The target is a DUF2141 domain-containing protein from Tamlana.

Target sequence: MANVKYQRLEVKYPIGTTAGTKRDNEITLDPEMDRVVGVAMYPISDGGVTAIRLGLRDSSGEIQEPTHEDDFIDKGFGGYYERKKPLDVEARGRKMYVSVEIPADLTAELAFDLVFVLKND

Starting binder sequence: SELYRELKEALEEEDEPRGVVDLLIKIPDLGPEDFDNPGDWEELMEFADEKMDAFIRLRRERRERRRREREAQ

The two are predicted to dock like this:
Amino acid sequence: MANVKYQRLEVKYPIGTTAGTKRDNEITLDPEMDRVVGVAMYPISDGGVTAIRLGLRDSSGEIQEPTHEDDFIDKGFGGYYERKKPLDVEARGRKMYVSVEIPADLTAELAFDLVFVLKND
Amino acid sequence: SELYRELKEALEEEDEPRGVVDLLIKIPDLGPEDFDNPGDWEELMEFADEKMDAFIRLRRERRERRRREREAQ
Repeated sequence: MANVKYQRLEVKYPIGTTAGTKRDNEITLDPEMDRVVGVAMYPISDGGVTAIRLGLRDSSGEIQEPTHEDDFIDKGFGGYYERKKPLDVEARGRKMYVSVEIPADLTAELAFDLVFVLKND
Repeated sequence: SELYRELKEALEEEDEPRGVVDLLIKIPDLGPEDFDNPGDWEELMEFADEKMDAFIRLRRERRERRRREREAQ
């Protein structure tokens, strides 16, 4: 059994969603995994807008203040999980909340997956 | 190995980002020991990310095109 697991949060906003819409996107991290060591955004559809901003927080507070989506894009070097945006956050059944800042009203569906890299040691 | 070939072909044939991510998240449920060659698992992980790199690049190109189009109007 591998000591690494990917856990996906699917994020979708329908056509017509207005800029500034507030919604918490929540994922409960696998209780059998120790830590979240990485995250990546995988685009599905772009909503017809320019870049979005993404933020992360959990029950202990802010992990990442909202930042340009490119900060969540794979770096293109290192091992498969080391290429991802590094995180060092407890998993073990804790909840993580993802904020999305949409820069303009959507003219198509905005969809992407956030994939969290969980690891045991 | 048959498992490596099956997964590699599935990734190669996938033309949509949703389908690539669906496969990408399943590979870590396996381990290196599930494959005949010890490097096969890592090669699949890397290939899945390479497939997603193309979609990421297309997204960036569309973002930049939209910015330019708005400025031209």

The structures and every effect on binding described here come from modeling, and none has been tested by experiment.

## Step 1: P17V

We begin in the binder's second helix, where Pro17 rests against the target's Ile44. P17V is predicted to be strongly unfavorable for binding.

With valine, no reliable bound arrangement emerges. Both residues are small and nonpolar, so the difference may lie in the ring's shape or in how proline restrains the backbone.

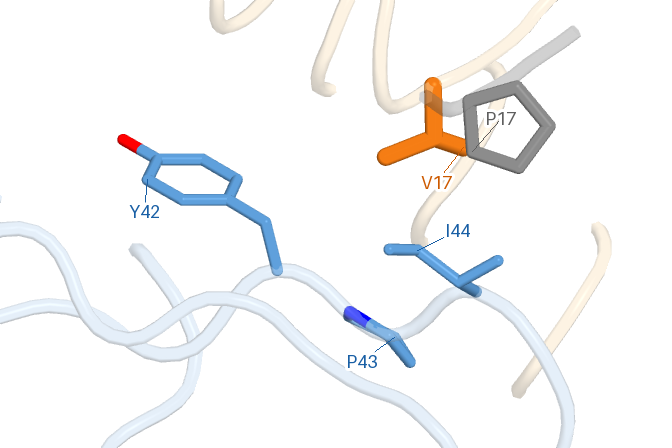
P17V beside the target's Tyr42, Pro43 and Ile44, with the old side chain gray, the new one orange and target residues blue, as in all close-ups. Throughout, dashed lines are the polar contacts of just the one model drawn; some don't hold up in repeat predictions, and the text doesn't count them.

## Step 2: W41F+R67F

In the binder's third helix, Trp41 leans on the target's Tyr80, while Arg67 has no lasting contact. For W41F+R67F, the predicted outcome is a loss of affinity.

Phe41 no longer reaches Tyr80, and Phe67 only grazes the target's Thr50. The binder's Leu24, Ile25 and Met45 also come away from the target's Tyr6. Looser packing there could explain the loss, but we cannot assign it to either substitution.

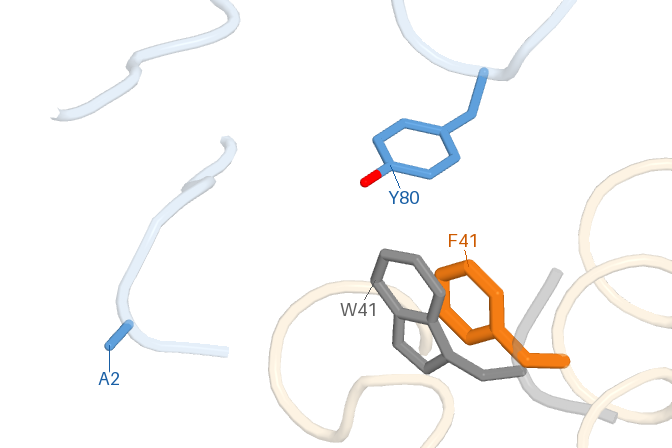
W41F with the target's Ala2 and Tyr80.

## Step 3: D49A

Asp49, in the binder's third helix, hydrogen-bonds to the target's Tyr42 and forms a salt bridge with Lys84, but lies near the similarly charged Asp74. The computed verdict on D49A is reduced binding.

Alanine touches the target's Arg83, while the binder's Leu24 and Met45 lose Tyr6. Giving up the polar interactions probably costs more here than removing the repulsion saves.

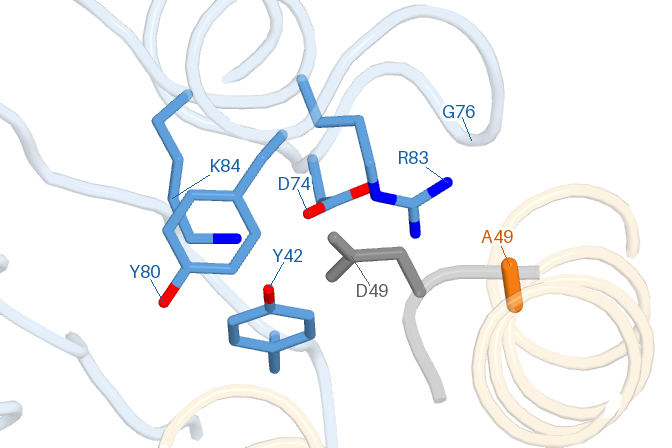
D49A among the target's Tyr42, Asp74, Arg83 and Lys84.

## Step 4: R67F

Now we take the binder's Arg67 alone, still without a regular partner on the target. Were the starting design to take on R67F, the expected result would be a large loss of binding.

The complex is no longer modeled convincingly. With no steady contact to lose, the contacts offer no explanation.

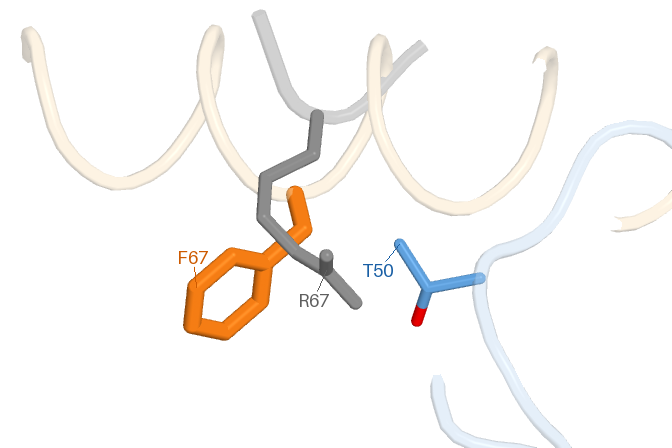
R67F near the target's Thr50.

## Step 5: L24K+R67F

Here R67F is joined by a substitution at Leu24, which sits in the binder's second helix against the target's Tyr6 and Tyr42. With L24K+R67F, predicted binding moves sharply downward.

Again there is no dependable placement. A charge beside those aromatic rings may be costly, but R67F alone already does comparable damage, so the lysine's share is unclear.

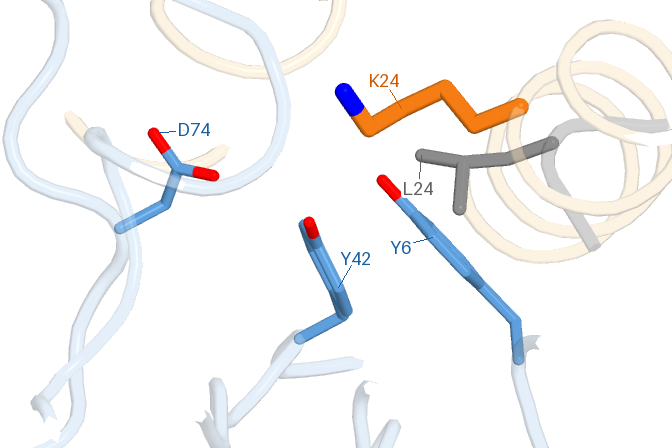
L24K with the target's Tyr6, Tyr42 and Asp74.

## Step 6: D22S

Asp22, in the binder's second helix, forms a salt bridge with Arg8 on a target strand. D22S is computed to be highly unfavorable.

The binder finds no well-defined position. Serine is shorter and uncharged, so the likely cause is the missing charge pair with Arg8.

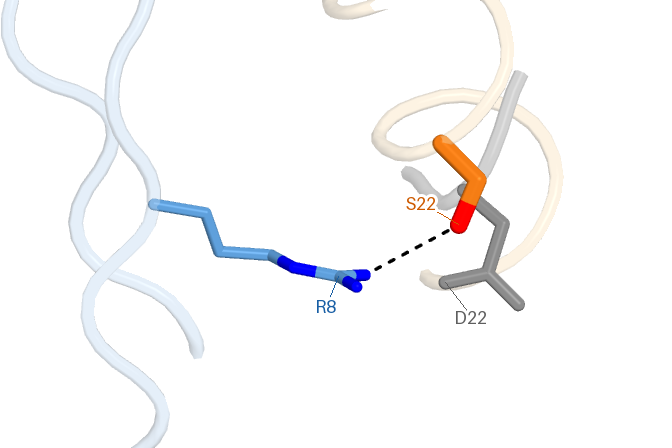
D22S facing the target's Arg8.

## Step 7: L24K

We return to the binder's Leu24 and its contacts with the target's Tyr6 and Tyr42. For L24K on its own, the prediction is a large loss of affinity.

The lysine is enough to leave the binding mode uncertain. Leucine presumably offers the tyrosines a compact, oily surface, whereas lysine brings a charged tip that is expensive to shield from water.

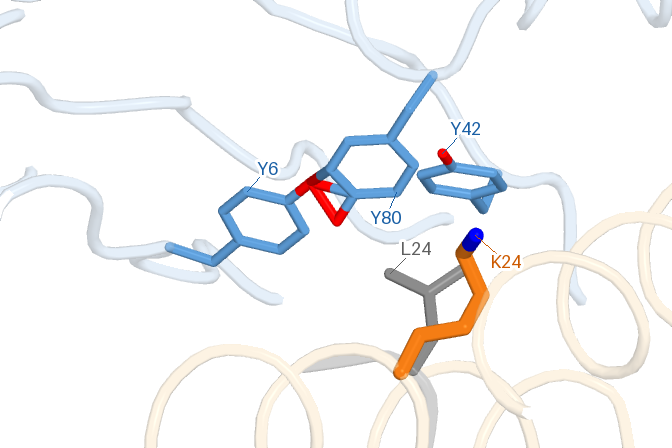
L24K beside the target's Tyr6, Tyr42 and Tyr80.

## Step 8: I25V

Next door, the binder's Ile25 lies against the target's Tyr6, Arg8 and Val115. The modeled verdict on I25V is greatly reduced binding.

No trustworthy complex results. Valine is just one carbon smaller, which suggests that this patch of strands needs isoleucine's full reach.

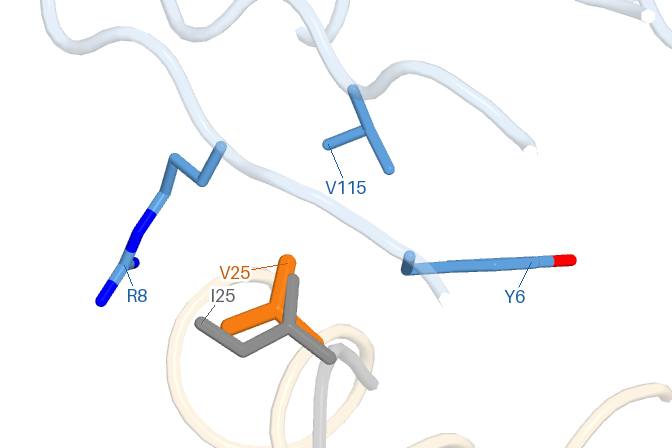
I25V with the target's Tyr6, Arg8 and Val115.

## Step 9: E9R+D22S

Glu9, in the binder's first helix, makes no persistent target contact, and Asp22 pairs with the target's Arg8. If the binder took on E9R+D22S, we would expect a severe loss of binding.

As with D22S alone, the model cannot settle on a complex. The missing salt bridge could account for that, and Arg9 brings no apparent rescue.

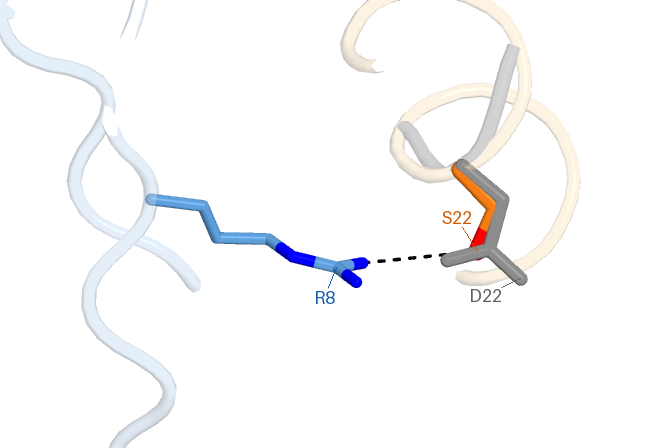
D22S near the target's Arg8.

## Step 10: R18K+R62E

The binder's Arg18 bridges to the target's Glu10 and Asp113 and touches Ile44, with the positive Arg8 and Lys12 nearby. In the third helix, Arg62 pairs with the target's Asp46. For R18K+R62E, the predicted direction of binding is steeply downward.

The binder's placement becomes unreliable. Lysine keeps the charge but lacks arginine's broad hydrogen-bonding head, and Glu62 would face another acid. Either could be responsible.

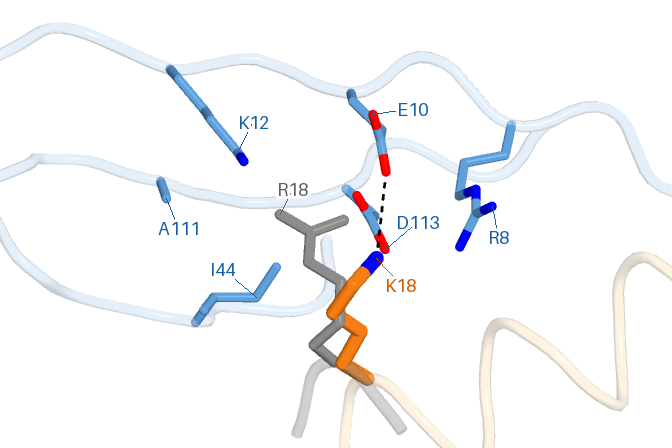
R18K among the target's Arg8, Glu10, Lys12, Ile44 and Asp113.

## Step 11: W41F+R59Y

The binder's Trp41 contacts the target's Tyr80. Further along the third helix, Arg59 lies on the target's Pro43 and Asp46 and forms a salt bridge with Glu69. W41F+R59Y is predicted to be favorable, and both substitutions enter the best design so far.

Tyr59 keeps Pro43 and Asp46, adds packing against Glu69 and Ile73, and hydrogen-bonds to Glu69. The binder's Arg63 gives up the target's Asp70 but gains hydrogen bonds to the backbone of Asp46 and Val49. Meanwhile Phe41 has no steady partner, and the binder's Leu24 and Met45 lose the target's Tyr6. A ring with a polar tip seems well suited to the mixed surface at position 59, although this pair does not isolate its contribution.

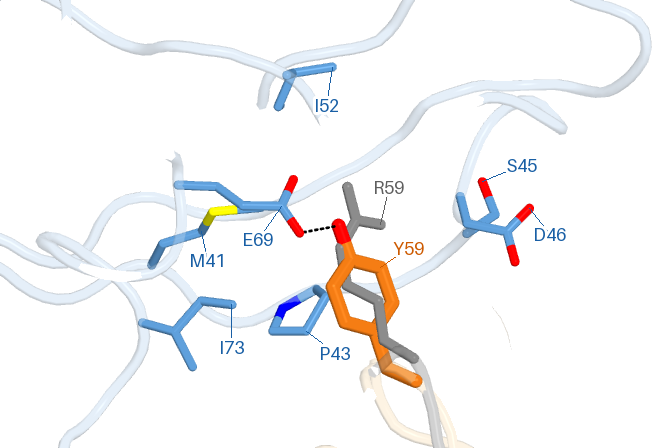
R59Y with the target's Pro43, Asp46, Glu69 and Ile73.

## Step 12: R67F

In this new background, the binder's Arg67 just brushes the target's Thr50. For R67F, the computed outcome is a gain of affinity, and we carry it forward.

Phe67 also only skims Thr50, but the binder's Arg63 gains a hydrogen bond to that residue's backbone. The benefit may be indirect, through better seating against the target loop. Since the same substitution was predicted to hurt the starting design, its effect appears to depend on context.

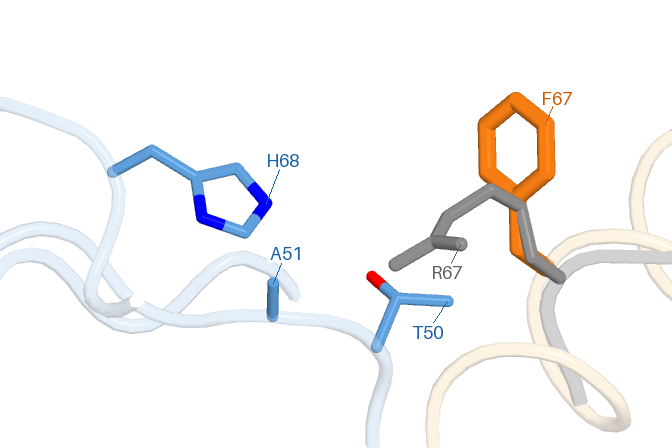
R67F near the target's Thr50, Ala51 and His68.

## Step 13: D49N

The binder's Asp49 now touches the target's Arg83 and forms a salt bridge with it, while remaining close to Asp74. The predicted verdict on D49N is improved binding, so it is kept.

Asparagine stays against Arg83, with neither the salt bridge nor the repulsion from Asp74. Neutrality with size and polarity preserved may be the useful compromise. Alanine preserved neither, though it was tried when Asp49 had different partners.

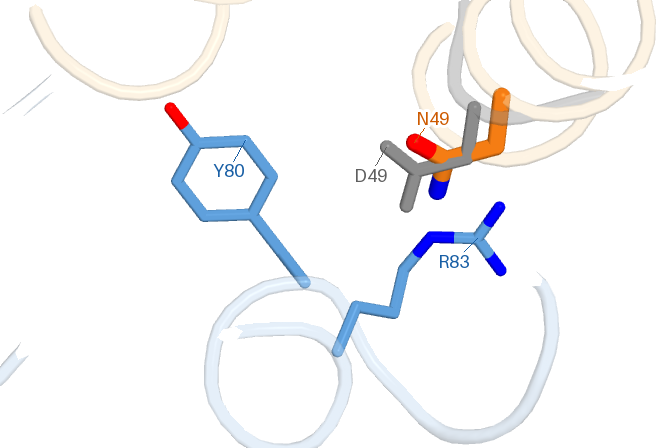
D49N beside the target's Tyr80 and Arg83.

## Step 14: M52V

Met52, in the binder's third helix, rests on the target's Tyr42. Were the best design so far to adopt M52V, the modeled result would be a major loss of binding.

Yet Val52 touches both Tyr42 and Asp74, the binder's Phe55 reaches Tyr42, and Asn49 hydrogen-bonds to the target's Arg83. These contacts don't explain the loss. Perhaps a short, branched side chain fits the ring and the helix less well than flexible methionine.

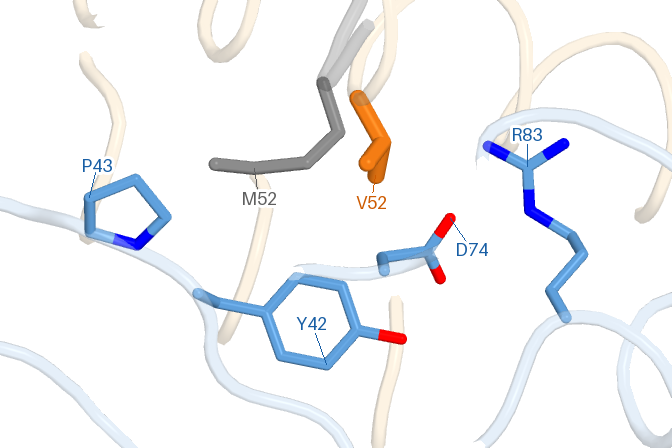
M52V with the target's Tyr42, Pro43, Asp74 and Arg83.

## Step 15: Y59V

The binder's Tyr59 spans the target's Pro43, Asp46, Glu69 and Ile73, with a hydrogen bond to Glu69. With Y59V, computed binding heads sharply downward.

No credible bound structure remains. Arginine and tyrosine both offer reach and a polar group for Glu69, and valine probably suffers for having neither.

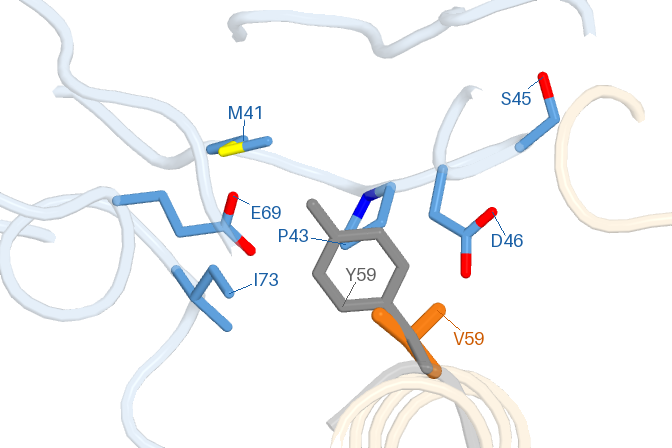
Y59V among the target's Pro43, Asp46, Glu69 and Ile73.

## Step 16: E2R+P28L

Glu2, in the binder's first helix, has no stable target contact, while Pro28, in the second, now touches the target's Tyr6 and Tyr80. E2R+P28L is expected to favor binding, and both substitutions are retained.

Leu28 meets the same tyrosines, Arg2 has no regular partner, and the binder's Arg66 gains a hydrogen bond to the backbone of the target's Val49. Leucine may cover the rings more fully, but we cannot separate that from the charge reversal at position 2.

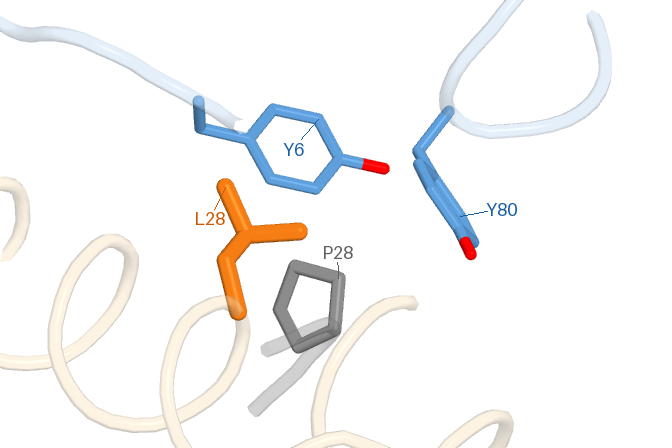
P28L against the target's Tyr6 and Tyr80.

## Step 17: E33M

Glu33, in a binder loop, touches the target's Met1. For E33M, the predicted outcome is essentially no change in affinity, and we keep the glutamate.

Methionine makes no lasting contact, which suggests that this interaction with the target's terminus contributes little.

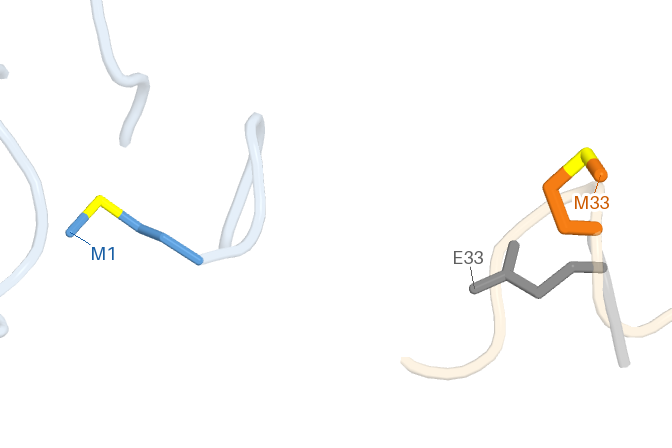
E33M near the target's Met1.

## Step 18: R18Y+R60D

The binder's Arg18 now pairs with the target's Asp113 and touches Ile44, close to the positive Arg8. Arg60, in the third helix, pairs with the target's Asp70. The computed verdict on R18Y+R60D is much weaker binding.

Tyr18 lies against Arg8, Glu10 and Ile44 and hydrogen-bonds to Glu10, but the bridge to Asp113 is gone. Asp60 puts a negative charge beside Asp70. The binder's Arg66 also picks up the target's Thr50, while Arg63 loses packing on Val49. The lost charge pairing probably outweighs the new contacts, though neither substitution is isolated.

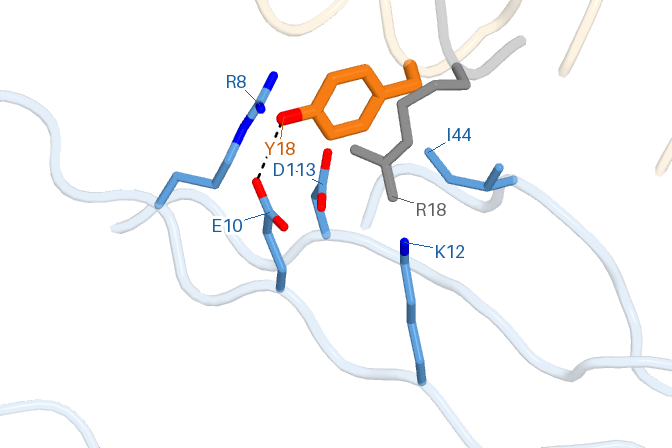
R18Y with the target's Arg8, Glu10, Ile44 and Asp113.

## Step 19: V21R+R66H

Val21, in the binder's second helix, sits against the target's Tyr42 and Asp113. The binder's Arg66 bridges to the target's Asp46, lies along Gly48 and Val49, and hydrogen-bonds to the Val49 backbone. Were the binder to acquire V21R+R66H, the predicted result would be a large loss of binding.

Arg21 gains a salt bridge with Asp113 but leaves Tyr42, and the binder's Pro17 loses Ile44, although Arg18 is no longer near Arg8. His66 trades its salt bridge for a hydrogen bond to Asp46 and drops the backbone bond, while it and Phe67 settle against Thr50. Disturbed packing at one site or a weaker grip on the loop at the other could explain the result.

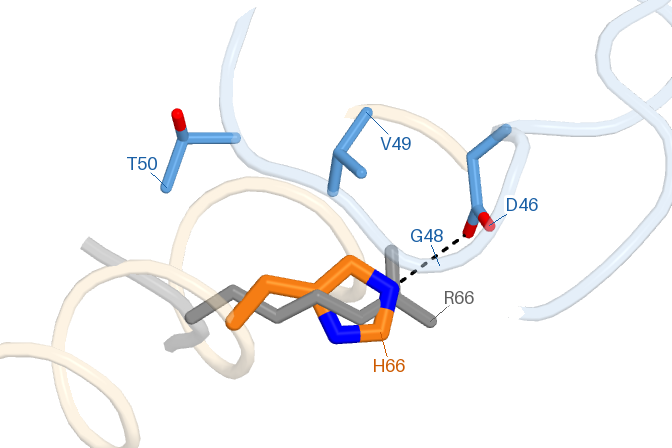
R66H beside the target's Asp46, Gly48, Val49 and Thr50.

## What the target wants

The best design overall comes from step 16 and carries E2R+P28L+W41F+D49N+R59Y+R67F. It is predicted to bind far better than the start, with a confidently modeled interface.

Final binder sequence: SRLYRELKEALEEEDEPRGVVDLLIKILDLGPEDFDNPGDFEELMEFANEKMDAFIRLYRERRERRFREREAQ

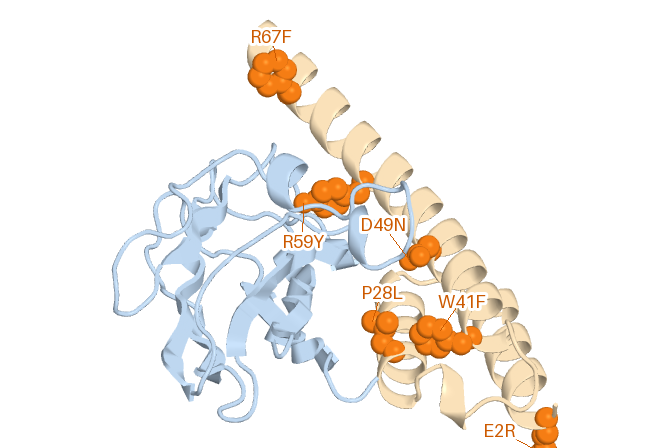
The final complex, with the target pale blue, the binder pale orange and side chains that differ from the start as orange spheres.

On the target's strands, the predictions favor closely fitted nonpolar side chains. The binder's Pro17 meets Ile44; its Val21, Leu24 and Met52 meet Tyr42; and its Ile25 meets Arg8 and Val115. Leu28 extends that packing to the target's Tyr6 and Tyr80. An acid at binder position 22 complements the target's Arg8.

Along the binder's third helix, the predictions favor neutral, polar asparagine at 49 and a large side chain with a polar tip at 59, with tyrosine in the best design. The binder's Arg63 and Arg66 hold the backbone of the target loop from Asp46 to Thr50. Arginines at 18, 60 and 62 meet the target's Asp113, Asp70 and Asp46, respectively, although they were only ever changed alongside another residue. Phenylalanine at 67 is favored only in the later background.

The predictions argue against valine at binder positions 17, 25, 52 and 59, lysine at 24, and serine at 22. More tentatively, they discourage a long, charged side chain at 21 and acids facing the target's Asp46 or Asp70. Here, fit and complementary charge appear to matter more than simply adding contacts.